Student: A tyrosine sits just before the last residue of this STAS/SEC14 domain-containing protein from Gammaproteobacteria. How does our antibody Fv meet it?

The target: MPTVQIKAQLSFDELQNVVKQFNSSDLERFALFVYQIHAQRKAPSLPRRESELVMKINQKLPSEIQVAYDNLIAKRQTETLNSKECQELLDFTEKVEQFEAKRIEAMTELGGLRQISLTQLMNDLGIKSPAYV

The starting Fv: VH: DVQLQESGPSLVKPSQTLSLTCSVTGDAKKIPRFSWIRKFPGNRLEYMGYVRRTGGAVYNPSLKSRISITRDTSKNQYYLDLNSVTTEDTATYYCANLRRNYWGQGTLVTVSA VL: DIVLTQSPATLSVTPGNSVSLSCRASQSVNAFLHWYQQKSHESPRLLIKAADSRYSGIPSRFSGSGSGTDFTLSINSVETEDFGMYFCQQLGTRLTTFGGGTKLEIK

A model of the two together, with the target as the first chain:
């Protein structure tokens, strides 16, 4: 099928309406693209790989997981956990540790690119180890 | 899969420092902490402490004055140093990640003159 | 520190019979108590998580119960492969501790 290029101008509001029509997959791809452009404009001197690693390092747990985890930690401290809640806390702890292991992997690679130790990198980024169960 | 293997001397003299290495193979980057545990000849287990991949350590208070657990993440190695050993430190030493249920095979260290 | 007291120290049993092993904590650990088996020349094997949850691949003849300070490991119809040491472990505090162990041996 032949394609024809048409130049059109869209207002910001019109562009927002088009983006609202994206399916979930395309919306996710578009959001990542916007974040990449934004990051490049804020830190044009950073190499692309280093910028990707900094973004990975700054990712946070989903708020729903964090809230559930914090609630179980509070119940542990007051000794009101039952067996099911203890298992849930162990499972959440596994998820938190897995998340942090991926973060450590990204920090290790970034330290290698910057030729500094992991400890020095964590100090440079203001990162502290979380408390574990 | 992650595999843990202990290495170091099998014989140490009293008053010396016992130094062991835990070598980690496989996807070690996902393991956030490593523990040392020992089993005495009477089959009693003692949790010695752990070190985080990021460097922080926690020790059993009974060992706090003599123990150091450290790491080299570039080599995927974790270290146990136990100072001023006596014959009562004779044990099989294990490195482990208890939360993911990974254990080394253990290494017997005998403290004897 | 939380002290775990296991009893009995030694338990002699004829294969096919059932046994119960006790672990008592000096203070409450909620349900943060694991059970391990250790055979000669092997690393500890995780049996039960969080007082009552069997670990993957563990036979159904193993079961755990209890909470707070009193915990029980039950082995229904002991098999010859079950002989060895059994340990409880608490994770209710920042520093984990192990019990003194129960030796399960053939009668």
């Amino acid at each position: 099928m032949p394609t024809v290029q048409i130049k059109a101008q869209l207002s910001f509001d019109e562009l927002q309406n088009v983006v609202k029509q994206f399916n979930s997959s395309d919306l996710e791809r578009f959001a990542l693209f916007v974040y990449q452009i934004h990051a490049q404009r804020k830190a044009p001197s950073l190499p692309r790989r280093e910028s990707e690693l900094v973004m990975k390092i700054n990712q946070k747990l989903p708020s729903e997981i964090q809230v559930a985890y914090d609630n179980l930690i509070a119940k542990r401290q007051t000794e009101t956990l039952n067996s099911k809640e203890c298992q849930e806390l162990l499972d959440f702890t596994e998820k938190v540790e897995q998340f942090e292991a991926k973060r450590i992997e990204a920090m290790t690679e970034l330290g290698g690119l910057r030729q500094i130790s992991l400890t020095q990198l964590m100090n440079d980024l203001g990162i502290k180890s979380p408390a574990y169960v | 899969d992650v595999q843990l293997q202990e290495s170091g001397p099998s014989l140490v003299k009293p008053s010396q420092t016992l130094s062991l290495t835990c070598s980690v193979t496989g996807d070690a980057k996902k393991i956030p902490r490593f523990s040392w545990i020992r089993k005495f000849p009477g089959n009693r287990l003692e949790y010695m402490g752990y070190v985080r991949r990021t460097g922080g350590a926690v020790y059993n208070p009974s060992l706090k004055s003599r123990i150091s657990i450290t790491r080299d993440t570039s080599k995927n190695q974790y270290y146990l140093d136990l100072n001023s050993v006596t014959t009562e430190d004779t044990a099989t030493y294990y490195c482990a990640n208890l939360r993911r249920n990974y254990w080394g095979q253990g290494t017997l260290v005998t403290v004897s003159a | 520190d939380i002290v775990l007291t296991q009893s009995p120290a030694t338990l002699s049993v004829t294969p096919g019979n059932s046994v119960s092993l006790s672990c008592r904590a000096s203070q409450s650990v909620n349900a943060f108590l694991h059970w391990y088996q250790q055979k000669s020349h092997e690393s500890p094997r995780l049996l039960i998580k969080a007082a009552d949850s069997r670990y993957s691949g563990i036979p159904s003849r193993f079961s755990g119960s209890g909470s707070g300070t009193d915990f029980t490991l039950s082995i229904n119809s002991v098999e010859t492969e079950d002989f060895g040491m059994y340990f409880c472990q608490q994770l209710g505090t920042r520093l984990t501790t192990f019990g003194g162990g129960t030796k399960l041996e053939i009668k």

Tutor: With each chain numbered sequentially, that is target Tyr132, which lies against heavy-chain Arg52. Every structure and binding outcome here is computed, not measured.

Student: Light-chain Phe32, in CDR-L1, rests against target Arg76, Leu81, Cys86, Leu89 and Leu90. What is the expected outcome of F32H?

Tutor: Diminished binding is predicted. No reliable pose emerges, but a smaller, more polar ring plausibly suits this largely hydrophobic pocket less well.

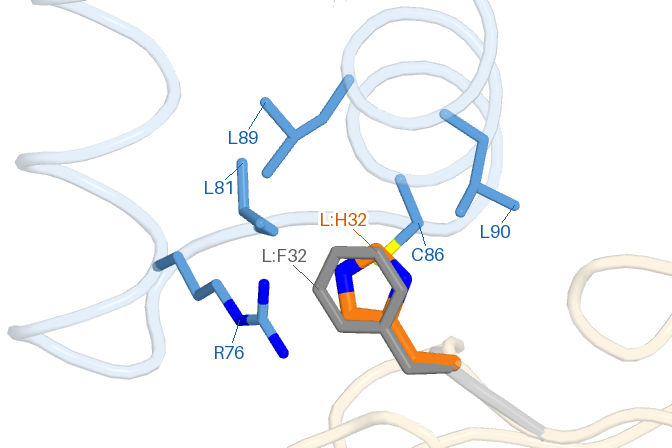
Light-chain F32H overlaid on the earlier pose near target Arg76, Leu81 and Leu90, with the old side chain gray, the new orange and target residues blue. These views use one predicted model apiece and draw its polar contacts as dashes; a bond that most other predictions lack is treated as absent in the text.

Student: Light-chain Asn30 touches target Glu79 and Leu81, hydrogen-bonding to the latter's backbone, while Ala31 meets target Ser83 and Cys86. Does N30R + A31Y improve binding, or is it a liability?

Tutor: It's a predicted liability. The pose is again uncertain. Larger side chains may crowd this loop, though neither can be singled out.

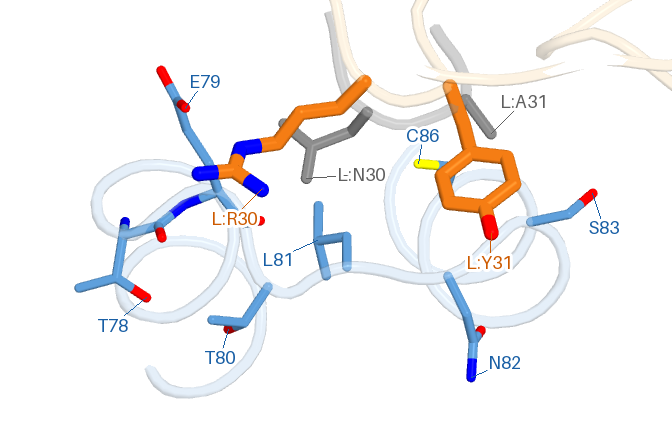
Light-chain N30R + A31Y overlaid on the earlier pose near target Glu79, Leu81, Ser83 and Cys86.

Student: Heavy-chain Pro32, in CDR-H1, leans on target Glu97. Does P32T reduce affinity?

Tutor: No, predicted affinity rises greatly. Thr32 nestles against target Glu100, Ala101 and Ile104. Heavy-chain Arg52 gains a salt bridge to Glu100 and Gly56 a backbone hydrogen bond to target Ser129, though some light-chain contacts go. Removing proline's constraint may let the loops settle along the helix. This becomes the best design so far.

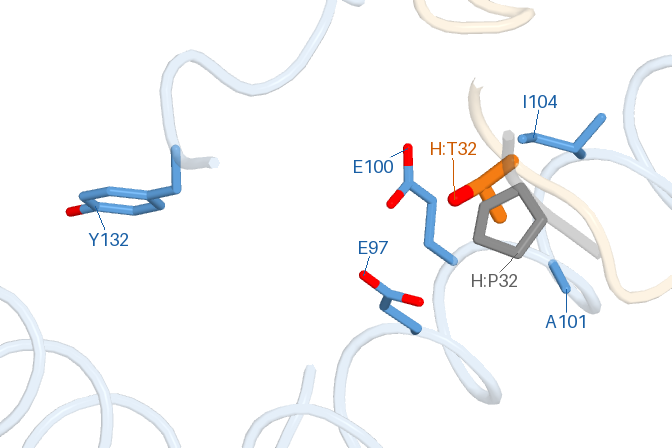
Heavy-chain P32T beside target Glu97, Glu100, Ala101 and Ile104.

Student: Light-chain Gly92, in CDR-L3, only grazes target Arg76. Should G92N go into the affinity-maturation round?

Tutor: Yes; it is predicted to boost binding, so it stays. Asn92 lies against Arg76 and hydrogen-bonds to it through its own backbone. It likely supplies surface that glycine lacks.

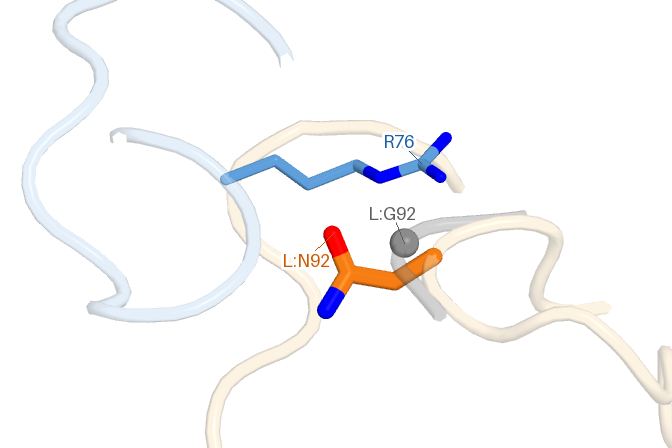
Light-chain G92N beside target Arg76.

Student: Heavy-chain Val58 and light-chain Arg94 both contact target Tyr132. What do you expect from heavy-chain V58N + light-chain R94W?

Tutor: Improved binding is expected, and both carry forward. Trp94 covers target Val133, which Asn58 just brushes, and heavy-chain Arg52 gains packing and a hydrogen bond with Tyr132. A broad aromatic ring may suit this hydrophobic tail, but the credit cannot be divided.

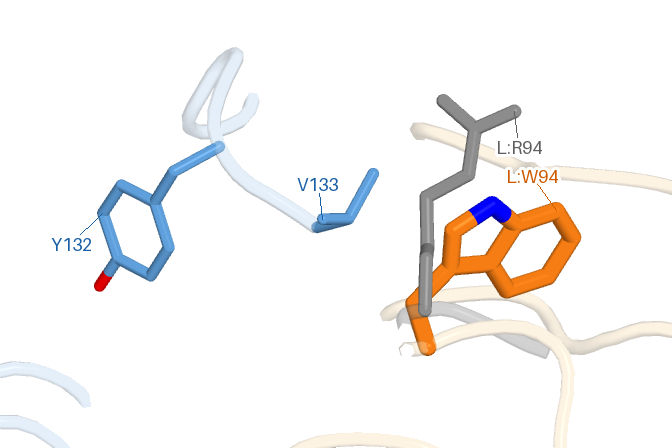
Light-chain R94W beside target Tyr132 and Val133.

Student: Heavy-chain Thr32 sits on target Glu100, Ala101 and Ile104. Thr54, in CDR-H2, touches target Ile104 and Met122 and hydrogen-bonds to Ser129. Is T32I + T54I an improvement or a liability?

Tutor: A liability, by prediction. Ile32 adds target Glu97 and Ile54 reaches Pro130, but Ile54 bonds to Ser129 only through its backbone, and heavy-chain Gly56 loses its bond there. The extra hydrophobic bulk apparently fails to repay the disturbed polar contacts.

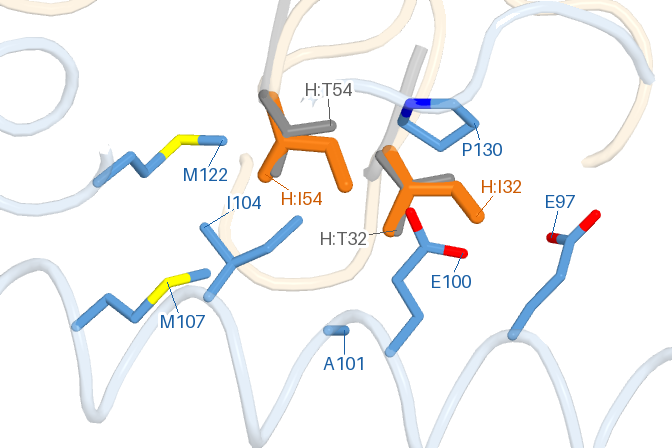
Heavy-chain T32I + T54I near target Glu100, Ile104, Met122 and Pro130.

Student: Heavy-chain Lys29 touches target Glu105, light-chain Asn30 holds target Leu81, and light-chain Leu91 skims target Arg76. Does heavy-chain K29D + light-chain N30Q + L91S lower affinity?

Tutor: Yes, modelled affinity falls sharply. The pose shifts, pulling heavy-chain Thr32 off its helical patch. Asp29 makes a backbone bond to target Gln98, Gln30 trades Leu81 for Glu79, and Ser91 makes little contact. An acid facing an acidic helix is one suspect among several.

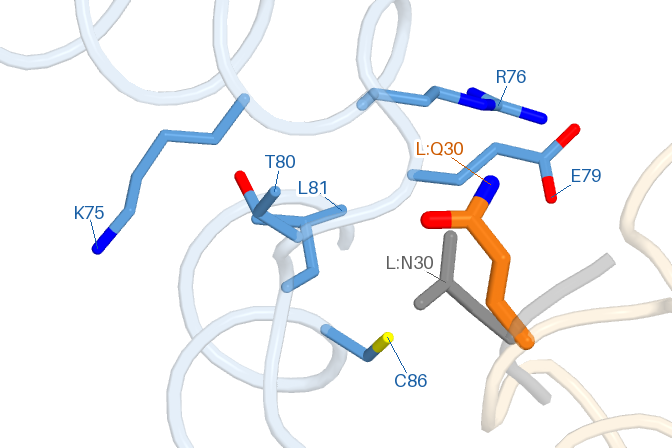
Light-chain N30Q near target Glu79, Thr80 and Leu81.

Student: Should light-chain N30K alone, replacing the asparagine bonded to target Leu81, enter maturation?

Tutor: No; it is predicted to undermine binding. Lys30 touches target Arg76 and Glu79 but gives up Leu81, and light-chain Asn92 stops packing on Arg76. A long side chain probably overshoots the backbone partner, which would also fit arginine and glutamine here.

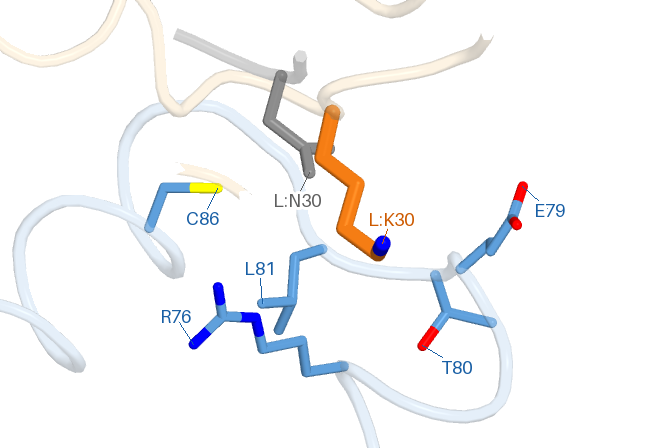
Light-chain N30K near target Arg76, Glu79 and Leu81.

Student: Heavy-chain Arg99, in CDR-H3, salt-bridges to target Glu97, and light-chain Phe32 fills the pocket by target Leu81. What is expected of heavy-chain R99I + light-chain F32Y?

Tutor: Much weaker binding is predicted. Ile99 touches target Thr93, Glu94 and Glu97 but cannot pair with their acidic groups, and heavy-chain Arg100 loses its bridge to Glu94. Tyr32 stays in the pocket, minus Leu81. Lost charge pairing, the added hydroxyl or both could be responsible.

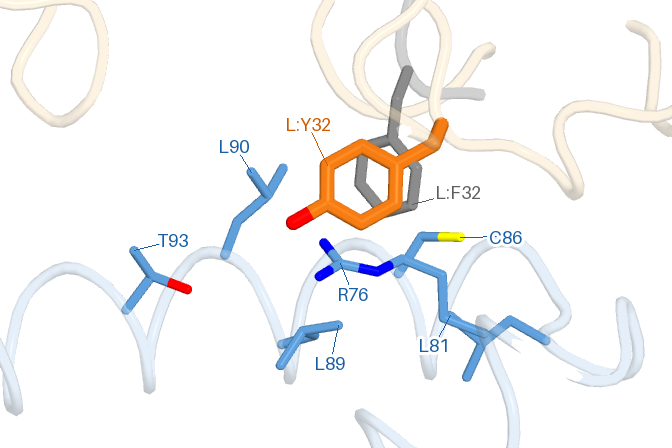
Light-chain F32Y among target Arg76, Leu81, Cys86, Leu89 and Leu90.

Student: Take heavy-chain Lys29 by target Glu105 and Arg99 by target Glu97 again. Does K29E + R99Q help or hurt?

Tutor: It hurts predicted binding. Gln99 keeps only a hydrogen bond to Glu97, Glu29 makes a backbone bond to target Gln98, and the shifted pose again displaces heavy-chain Thr32. Other arginines pick up Glu97, yet this acidic face seems to prefer the original positive charges.

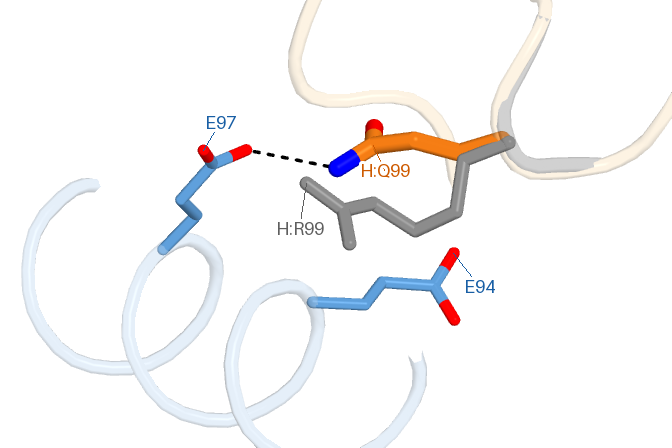
Heavy-chain R99Q near target Glu94 and Glu97, with the old binder overlaid on the new pose.

Student: Heavy-chain Lys30 lightly touches target Glu97 and Ala101. Arg52 bridges to target Glu100 and contacts Pro130 and Tyr132; Arg53 lies on target Ile104 and bridges to Glu105. Does K30E + R52N + R53F reduce affinity?

Tutor: Yes, computed affinity drops a long way. Glu30 meets target Gln98, Asn52 finds no stable partner, and Phe53 lies across Glu100, Ile104 and Pro130. The pose moves and bonds to target Ser129 vanish. Stripping so much positive charge is the likely cause.

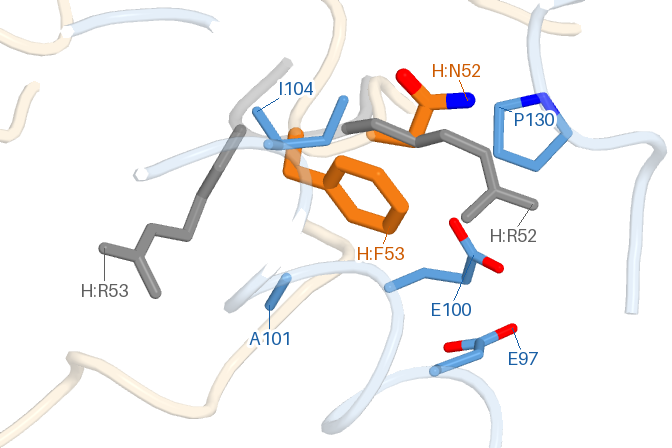
Heavy-chain R52N + R53F near target Glu100, Ile104 and Pro130, with the old binder overlaid on the new pose.

Student: Heavy-chain Tyr50 scarcely reaches target Tyr132 and Val133, light-chain Asn30 bonds to target Leu81, and light-chain Leu91 brushes target Arg76. Should heavy-chain Y50P + light-chain N30S + L91F go into maturation?

Tutor: Yes; predicted binding improves, making this the best design so far. Pro50 and heavy-chain Arg33 now press on Tyr132, and heavy-chain Arg52 bonds to the backbones of target Pro130 and Ala131. Ser30 preserves the Leu81 bond, and Phe91 reaches target Leu90. Proline may make room for the tail while phenylalanine extends the hydrophobic contact, but no mutation is isolated.

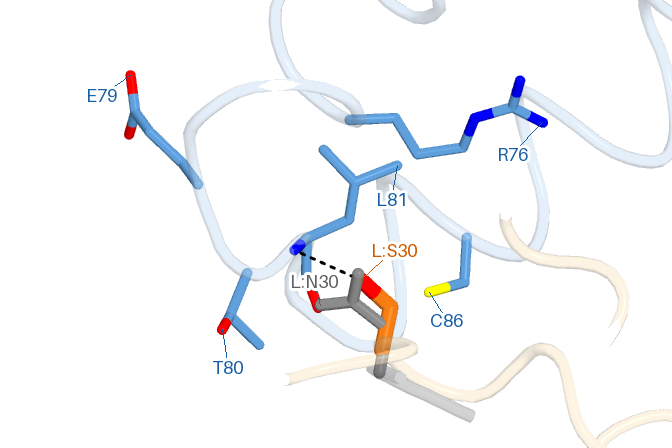
Light-chain N30S near target Glu79, Thr80 and Leu81.

Student: Heavy-chain Asn58 now rests on target Tyr132. What is the outlook for N58T?

Tutor: Weaker binding is expected. Thr58 makes no lasting contact, heavy-chain Pro50 loses Tyr132, and Arg52 loses hydrogen bonds to the tail. Asparagine seems to help seat the tail in this arrangement.

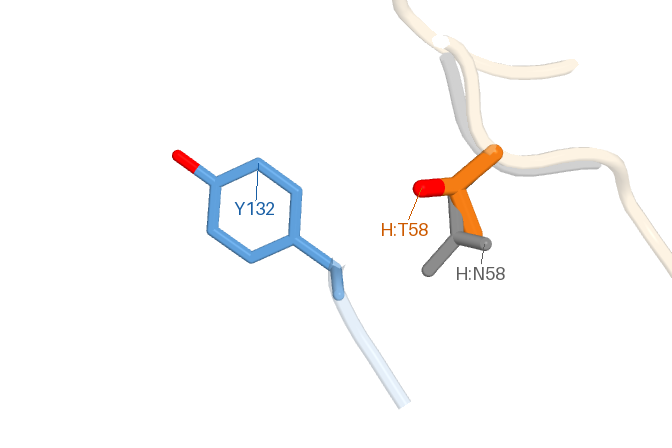
Heavy-chain N58T beside target Tyr132.

Student: Heavy-chain Lys30 is barely in reach of target Glu97 and Ala101, and Pro50 contacts target Tyr132. Is K30Q + P50I a gain or a liability?

Tutor: A predicted liability. Gln30 remains peripheral and Ile50 still meets Tyr132, but heavy-chain Arg33 leaves that ring for target Glu100, and Thr32 loses its hold on Glu97. Added bulk or lost charge might explain it.

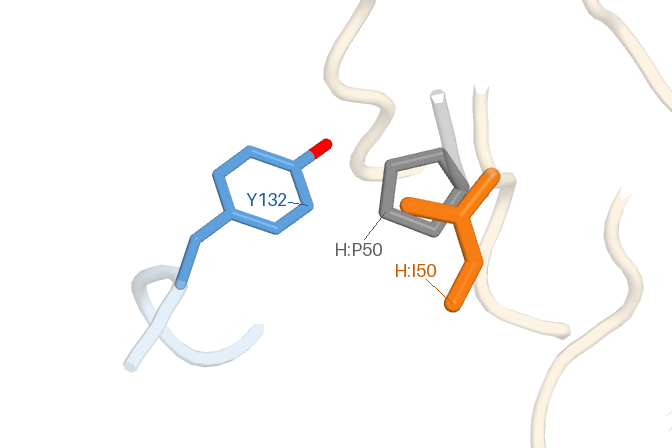
Heavy-chain P50I beside target Tyr132.

Student: Which design is best overall?

Tutor: The one with heavy-chain P32T + Y50P + V58N and light-chain N30S + L91F + G92N + R94W. It is predicted to bind far better than the start, with a confidently modelled interface.

Its sequence: VH: DVQLQESGPSLVKPSQTLSLTCSVTGDAKKITRFSWIRKFPGNRLEYMGPVRRTGGANYNPSLKSRISITRDTSKNQYYLDLNSVTTEDTATYYCANLRRNYWGQGTLVTVSA VL: DIVLTQSPATLSVTPGNSVSLSCRASQSVSAFLHWYQQKSHESPRLLIKAADSRYSGIPSRFSGSGSGTDFTLSINSVETEDFGMYFCQQFNTWLTTFGGGTKLEIK

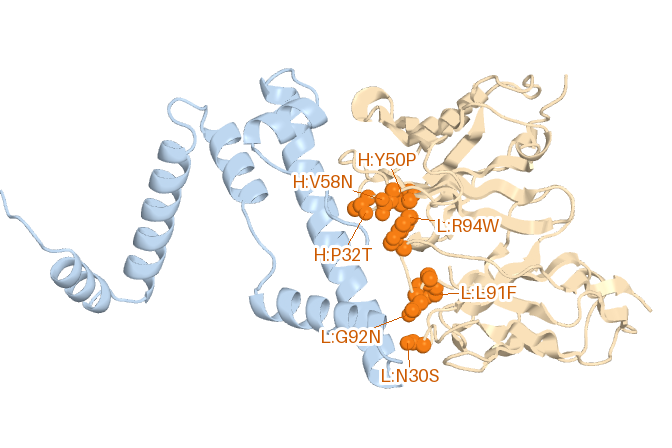
The final complex, with the target pale blue, the binder pale orange and side chains that differ from the start as orange spheres.

Student: So what does this target want?

Tutor: The predictions favor positive charge along its acidic helix: heavy-chain Arg99 and Arg100 at Glu94 and Glu97, Arg52 at Glu100, and Arg53 and Lys29 by Glu105. Threonines suit heavy-chain positions 32 and 54, against target Ile104, with the latter bonding to Ser129.

For the target's tail, they favor heavy-chain Pro50 and Asn58 around Tyr132, with light-chain Trp94 over Val133. Around the target's leucine-rich pocket, they favor light-chain phenylalanines at 32 and 91, a short hydrogen-bonding residue at 30 for Leu81, and Asn92 against Arg76.

They disfavor more polar rings at light-chain 32, long side chains at light-chain 30, proline at heavy-chain 32, and acidic or neutral replacements for the basic residues facing the helix, although much of that evidence comes from combined mutations.